Mutations in a nanobody against the flagellar protein FliS

Target, FliS from Alphaproteobacteria: MQHNVHQLGVQAYGAARRTQTPLRVIVELYDAMLCAVAHAKQAKLEGRPENEFRAVERATQVLLGLDGVLNHDDSRARPLAETLHAYYKTTLVQVHRARAAKSPDAELRYASVQRQILTMREAFAAVAGVPSLVAQRSEKTA

Starting nanobody: EVQLVESGGGLVQAGGSLRLSCVASGINVNLAFMAWYRQPPGNERDWVATIVGPPIRYADSVKGRFTVSRDNAKNTLYLQMNSLEPEDTATYYCWDYIRKIWGQGTLVTVSS

Predicted structure:
């Protein structure tokens, strides 16, 4: 038997091909996207539009990459792939709207995008066996 | 070790409402990649809705009438079905995309 639980992957990212994108790579791309959005938010706050543009460009490239490897051809995986595709389109629009906004609205929009991306990152991380970024259970206040 | 158990099916008049439950064990529903499917009598299983983290997507035939939700405390996925039509008659299943596991199904019959 050649089954490996860590290699089963999410069907939407490889079910129609014999090679699946490892879930760890998907989580790494989400982490890169979170980092890029955080940089864009900081650049907006600092009044650095060239830095903000580059950060949004990085987030855009990650989103396009995640969207580009979705498998729409497998009938069982297609509804999941289409759900993720819609999520990536929405996220892309939200990032660009945050860049176009002025303070303080821009900061609220970037924060909303960060929460959305983090929630999905945690879902993929749980499946991939990657540690949570919000592991507050082991760290207490006081 | 993962198990999915649907319940809440029954007979309902057209225009009525019904809430289905899918109780999960061995997985955390709030972080799972799940779907509802339905199988009309004598037909293939049809996709109804998918839930992945925050995003939820519905089949066109159920948009605006069906709502998916989760209850973390009960580790349960719900399907709220409103404005039911006879064409909604089917056995309803929950599905785990990762483990490729079906529940046993719960029958919904919508009378005219």

The site is largely helical. FliS presents a hydrophobic patch at L80, M120, A123, F124 and V127, bordered by P79, E82, T83, Y87 and the loop residue R76. The nanobody covers it with all three CDRs, helped by framework W47 and W102. Nanobody numbering is sequential along the chain. All structures and binding changes here are computed, not measured. Each round mutates the reference, meaning the best design so far.

Round 1. If the binder takes on W95T and Y97K, its engagement with the target will likely be severely impaired. In the reference, these CDR3 rings lie against target R76 and L80, respectively. The variant cannot be placed reliably, perhaps because a short threonine and a charged lysine supply too little nonpolar surface. The starting design remains the reference.

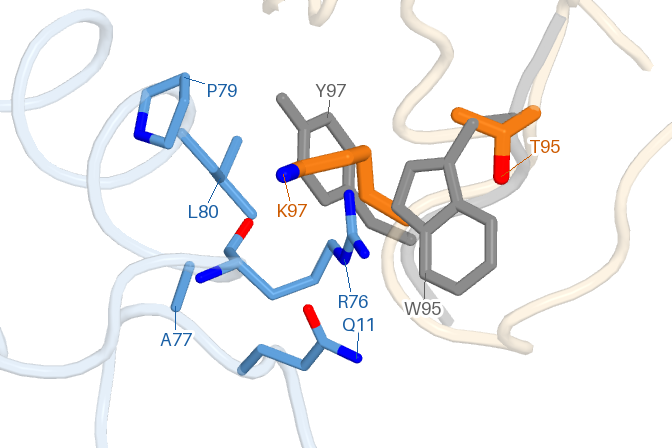
W95T and Y97K laid onto the earlier pose, with old side chains gray, new ones orange, and target residues including R76 and L80 blue. In every panel, a dashed line is a polar contact in that particular model; the text counts only contacts that most of the models share.

Round 2. If L31Y and I98F are engineered into this binder, the target is predicted to find it a tighter partner. In CDR1, Y31 meets target E122, A123 and A126, as leucine did. In CDR3, F98 keeps isoleucine's contact with target V127 and adds V10, L23 and L80, while binder F33 also reaches V127. The larger ring plausibly fills hydrophobic space, though neither mutation is tested alone. Both carry forward.

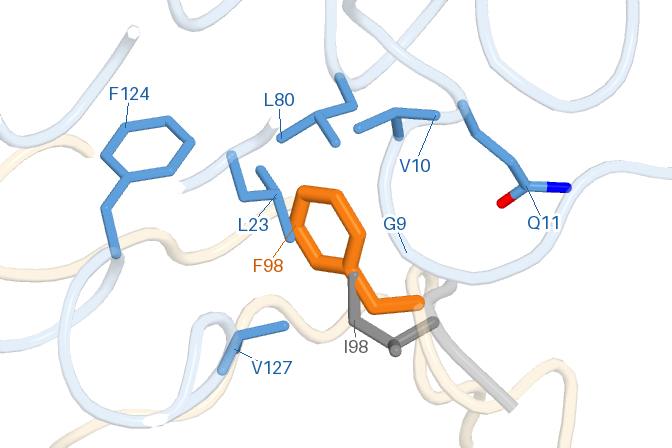
I98F with target V10, L23, L80 and V127.

Round 3. T50Y with P54I appears highly detrimental to predicted binding. These CDR2 residues originally rest against target T83 and T119, respectively, and the variant has no dependable pose. Tyrosine may crowd the interface, or losing proline may loosen the loop. Neither is kept.

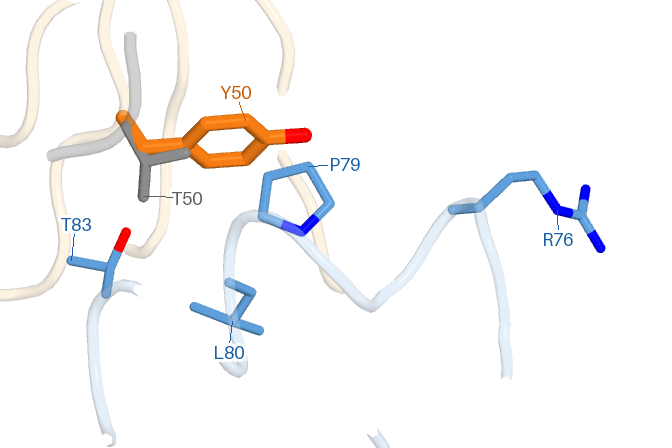
T50Y with target P79, L80 and T83.

Round 4. In the R57K and R99K variant, computed recognition of the target is about equal to that of the reference. K57 in CDR2 meets target E82 and T83, as arginine did. R99 in CDR3 only grazes target V127, and K99 has no lasting contact. Both swaps preserve a long, positive side chain, which may be why little changes. The reference stands.

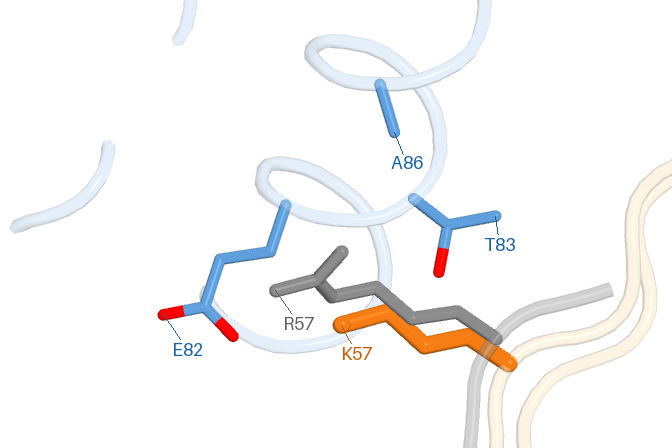
R57K with target E82, T83 and A86.

Round 5. With N28T and P55L, the binder's engagement will likely be enhanced. CDR1 position 28 stays clear of the target. In CDR2, L55 retains proline's contacts with target Y87 and M120 and adds T83, suggesting that a longer hydrophobic side chain suits this surface. Nearby, binder V52 gains target L84, P54 gains M120, and T50 moves from T83 to P79. Binder R57 and K100 lose packing against target E82 and Q11, respectively. The pair carries forward.

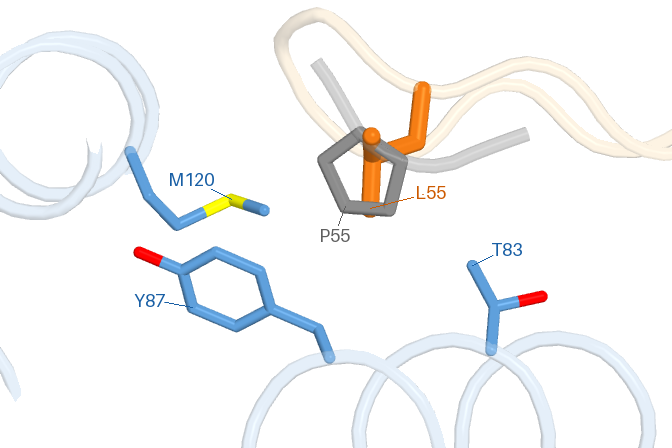
P55L with target T83, Y87 and M120.

Round 6. Given F33L and R57K, the target is expected to find the binder a much looser partner. F33 in CDR1 spans target L80, A123, F124 and V127, whereas leucine reaches only F124 and V127. K57 still touches target T83 but lacks arginine's salt bridge to E82 and hydrogen bonds to T83 and the P79 backbone. Binder Y97 also loses target A77. Since R57K was tolerated in round 4, F33L is the likelier cause, although the background differs. Both are dropped.

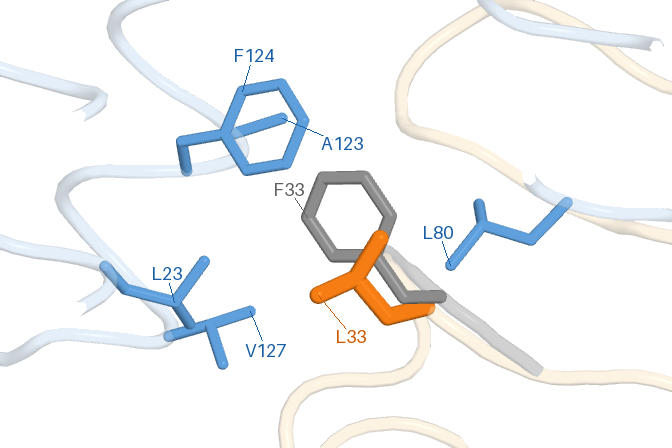
F33L with target L80, A123, F124 and V127.

Round 7. A32D with R99K appears roughly inconsequential for modelled binding. Aspartate at CDR1 position 32 touches target A123, as alanine did, and neither residue at 99 holds a contact. These positions seem to accept the changes without profiting, and the reference stays.

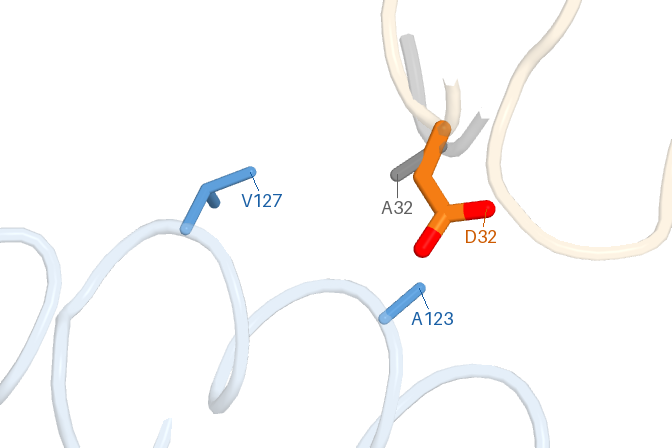
A32D with target A123 and V127.

Round 8. In the F33L and G53N variant, predicted recognition is far poorer than in the reference. F33 had covered the hydrophobic patch, with CDR2's G53 just brushing target M120 and A123. No trustworthy pose emerges. Leucine may again underfill the patch, and asparagine may not fit where glycine sat. Neither is retained.

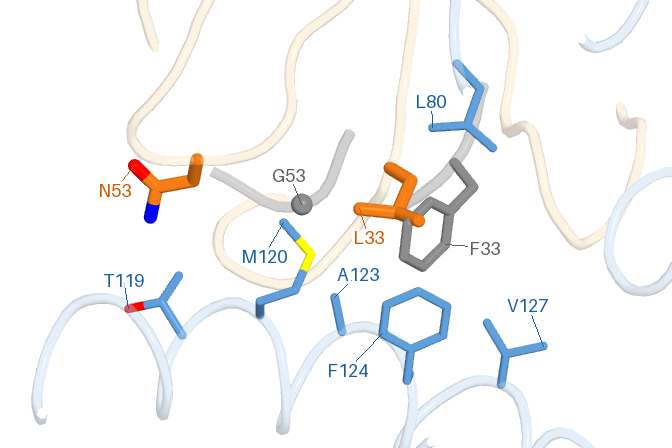
F33L and G53N with target L80, M120, A123 and F124.

Round 9. If the binder acquires N30I and P54Y, its engagement will likely be impaired. N30 in CDR1 skims target A123, A126 and V127, while isoleucine makes no persistent contact. Y54 keeps target T119 but loses proline's contact with M120. The pose shifts: binder V52 leaves target L80 and T83, T50 returns from P79 to T83, and R57 regains packing with E82. Compact proline may seat CDR2 better. The reference is unchanged.

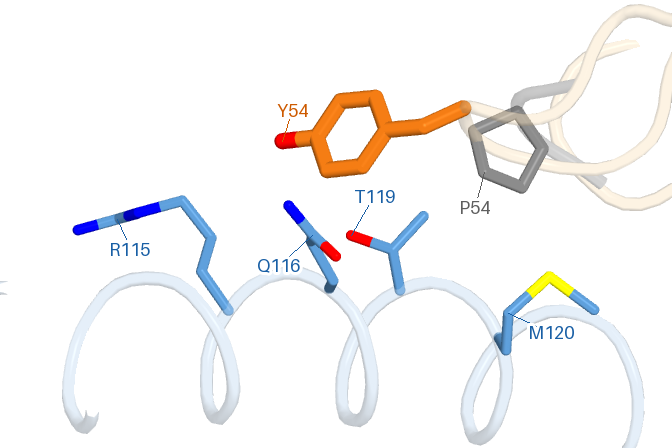
P54Y with target Q116, T119 and M120.

Round 10. With Y31L and I56K built in, the target should, by prediction, find the binder a tighter partner. Position 31, restored to leucine, has by now no steady contact as either residue, nor does CDR2 position 56. Binder N30 settles against target A126, while T50 loses P79 and R57 loses its hydrogen bond to T83. These contacts do not explain the gain. Both mutations carry forward.

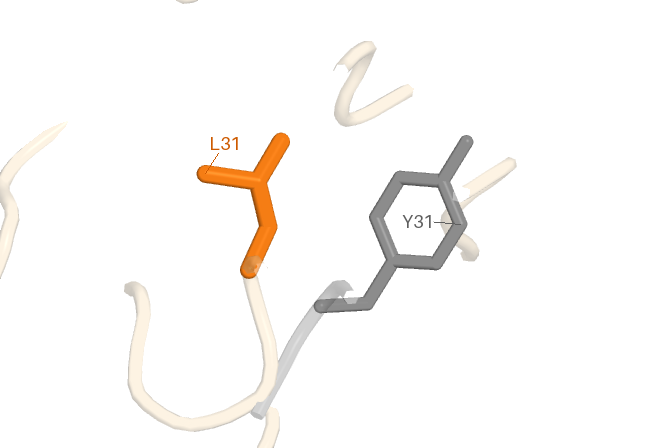
Y31L, with no target residue close enough to draw.

Round 11. F33Y with G53R appears strongly detrimental to computed binding. In the reference, F33 lies against target M120, A123, F124 and V127, and G53 lightly touches M120 and A123. The variant finds no credible placement. Burying a hydroxyl in this patch could be costly, as could fitting a large charged residue in place of glycine. Both are discarded.

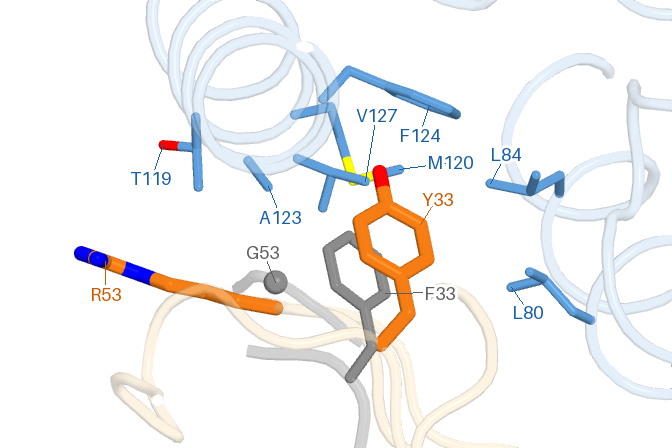
F33Y and G53R with target M120, A123, F124 and V127.

Round 12. In the L55Q and F98L variant, modelled recognition falls far below the reference. Q55 keeps target Y87 and M120 but loses T83. F98 had reached target L23, L80 and F124, whereas leucine meets only V127. The pose moves, and target R76 loses its contact with binder Y97 and its backbone hydrogen bonds to framework Y37 and W95. Reduced hydrophobic contact at either mutated position could be responsible. The reference holds.

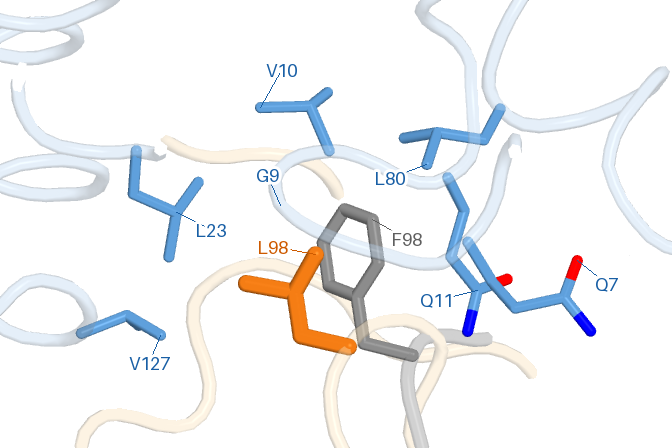
F98L with target L23, L80 and V127.

Round 13. If the binder takes on F33V and Y97F, its engagement will likely be greatly weakened. V33 touches only target L80, giving up M120, A123, F124 and V127. F97 keeps target L80 but loses tyrosine's contacts with R76 and A77. Binder V52 loses target T83 and L84, and W95 its hydrogen bond to R76, although R57 gains a salt bridge with E82. Valine is probably too small, and the tyrosine hydroxyl may matter too. Neither is kept.

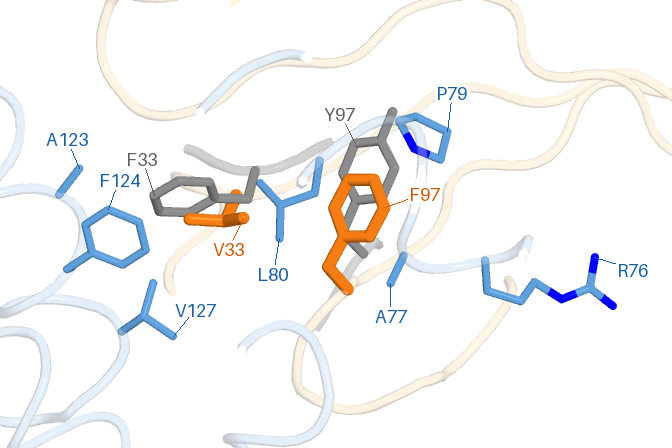
F33V and Y97F with target R76, L80, F124 and V127.

Round 14. Once P54S and L55T are introduced, the target is expected to find the binder a far looser partner. Both positions lose target M120. S54 only skims target T119, while T55 keeps T83 and Y87. Binder V52 loses target L84, and the hydrogen bonds from Y37 and W95 to R76 disappear, though T50 gains T83 and R57 a salt bridge with E82. Small polar residues seem to cover the methionine poorly. Both are dropped.

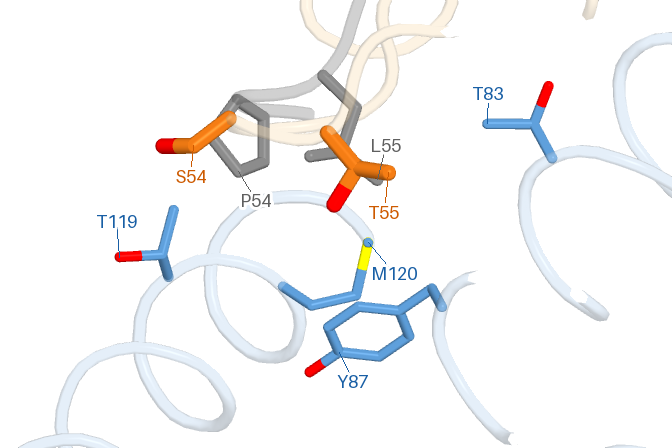
P54S and L55T with target T83, Y87, T119 and M120.

Round 15. R57L with F98L appears very detrimental to predicted binding. R57 had touched target T83, and F98 target L23, L80 and F124, but the variant cannot be positioned with confidence. The result echoes round 12 and suggests that the ring at 98 matters, although removing the charge at 57 may contribute. The reference stays.

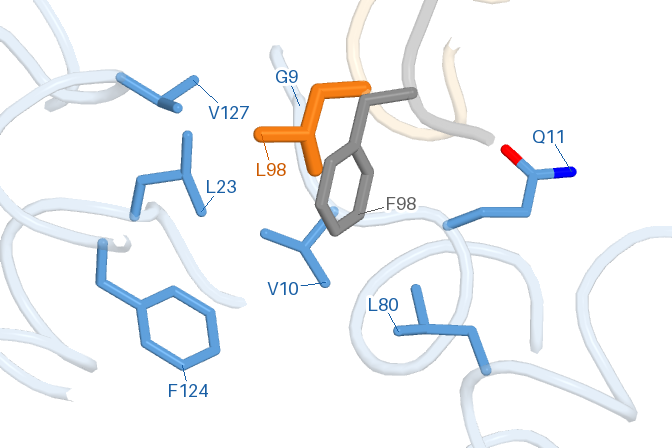
F98L with target L23, L80, F124 and V127.

The best design is that of round 10, carrying N28T, P55L, I56K and I98F relative to the start. It is predicted to bind far better, with a confidently modelled interface.

Final nanobody: EVQLVESGGGLVQAGGSLRLSCVASGITVNLAFMAWYRQPPGNERDWVATIVGPLKRYADSVKGRFTVSRDNAKNTLYLQMNSLEPEDTATYYCWDYFRKIWGQGTLVTVSS

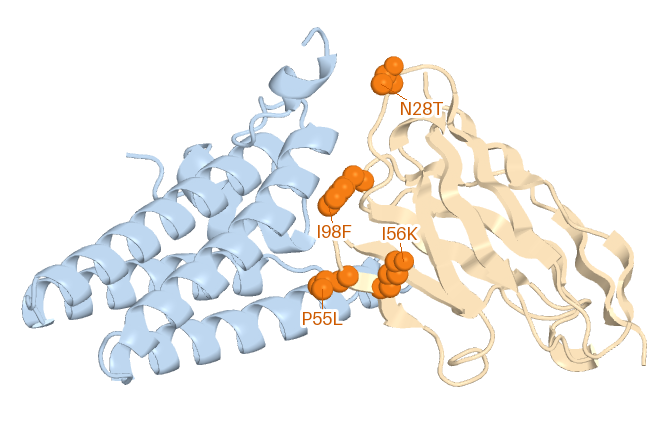
The final complex, with the target pale blue, the binder pale orange and side chains that differ from the start as orange spheres.

Because mutations come in pairs, preferences at single positions are inferences. The predictions favor phenylalanine at binder 33 and 98, together covering target L23, L80, M120, A123, F124 and V127. In CDR2, they favor nonpolar V52, P54 and L55 around target M120, with glycine at 53. At target R76, they favor aromatic W95, Y97 and W102, with Y37 and W95 hydrogen bonding to its backbone. Binder 57 seems to accept arginine or lysine, but a salt bridge to target E82 does not make up for lost hydrophobic contact.

The predictions argue against shrinking the rings at binder 33, 95 and 98, replacing Y97, enlarging T50 or G53, and putting polar residues at 54 and 55.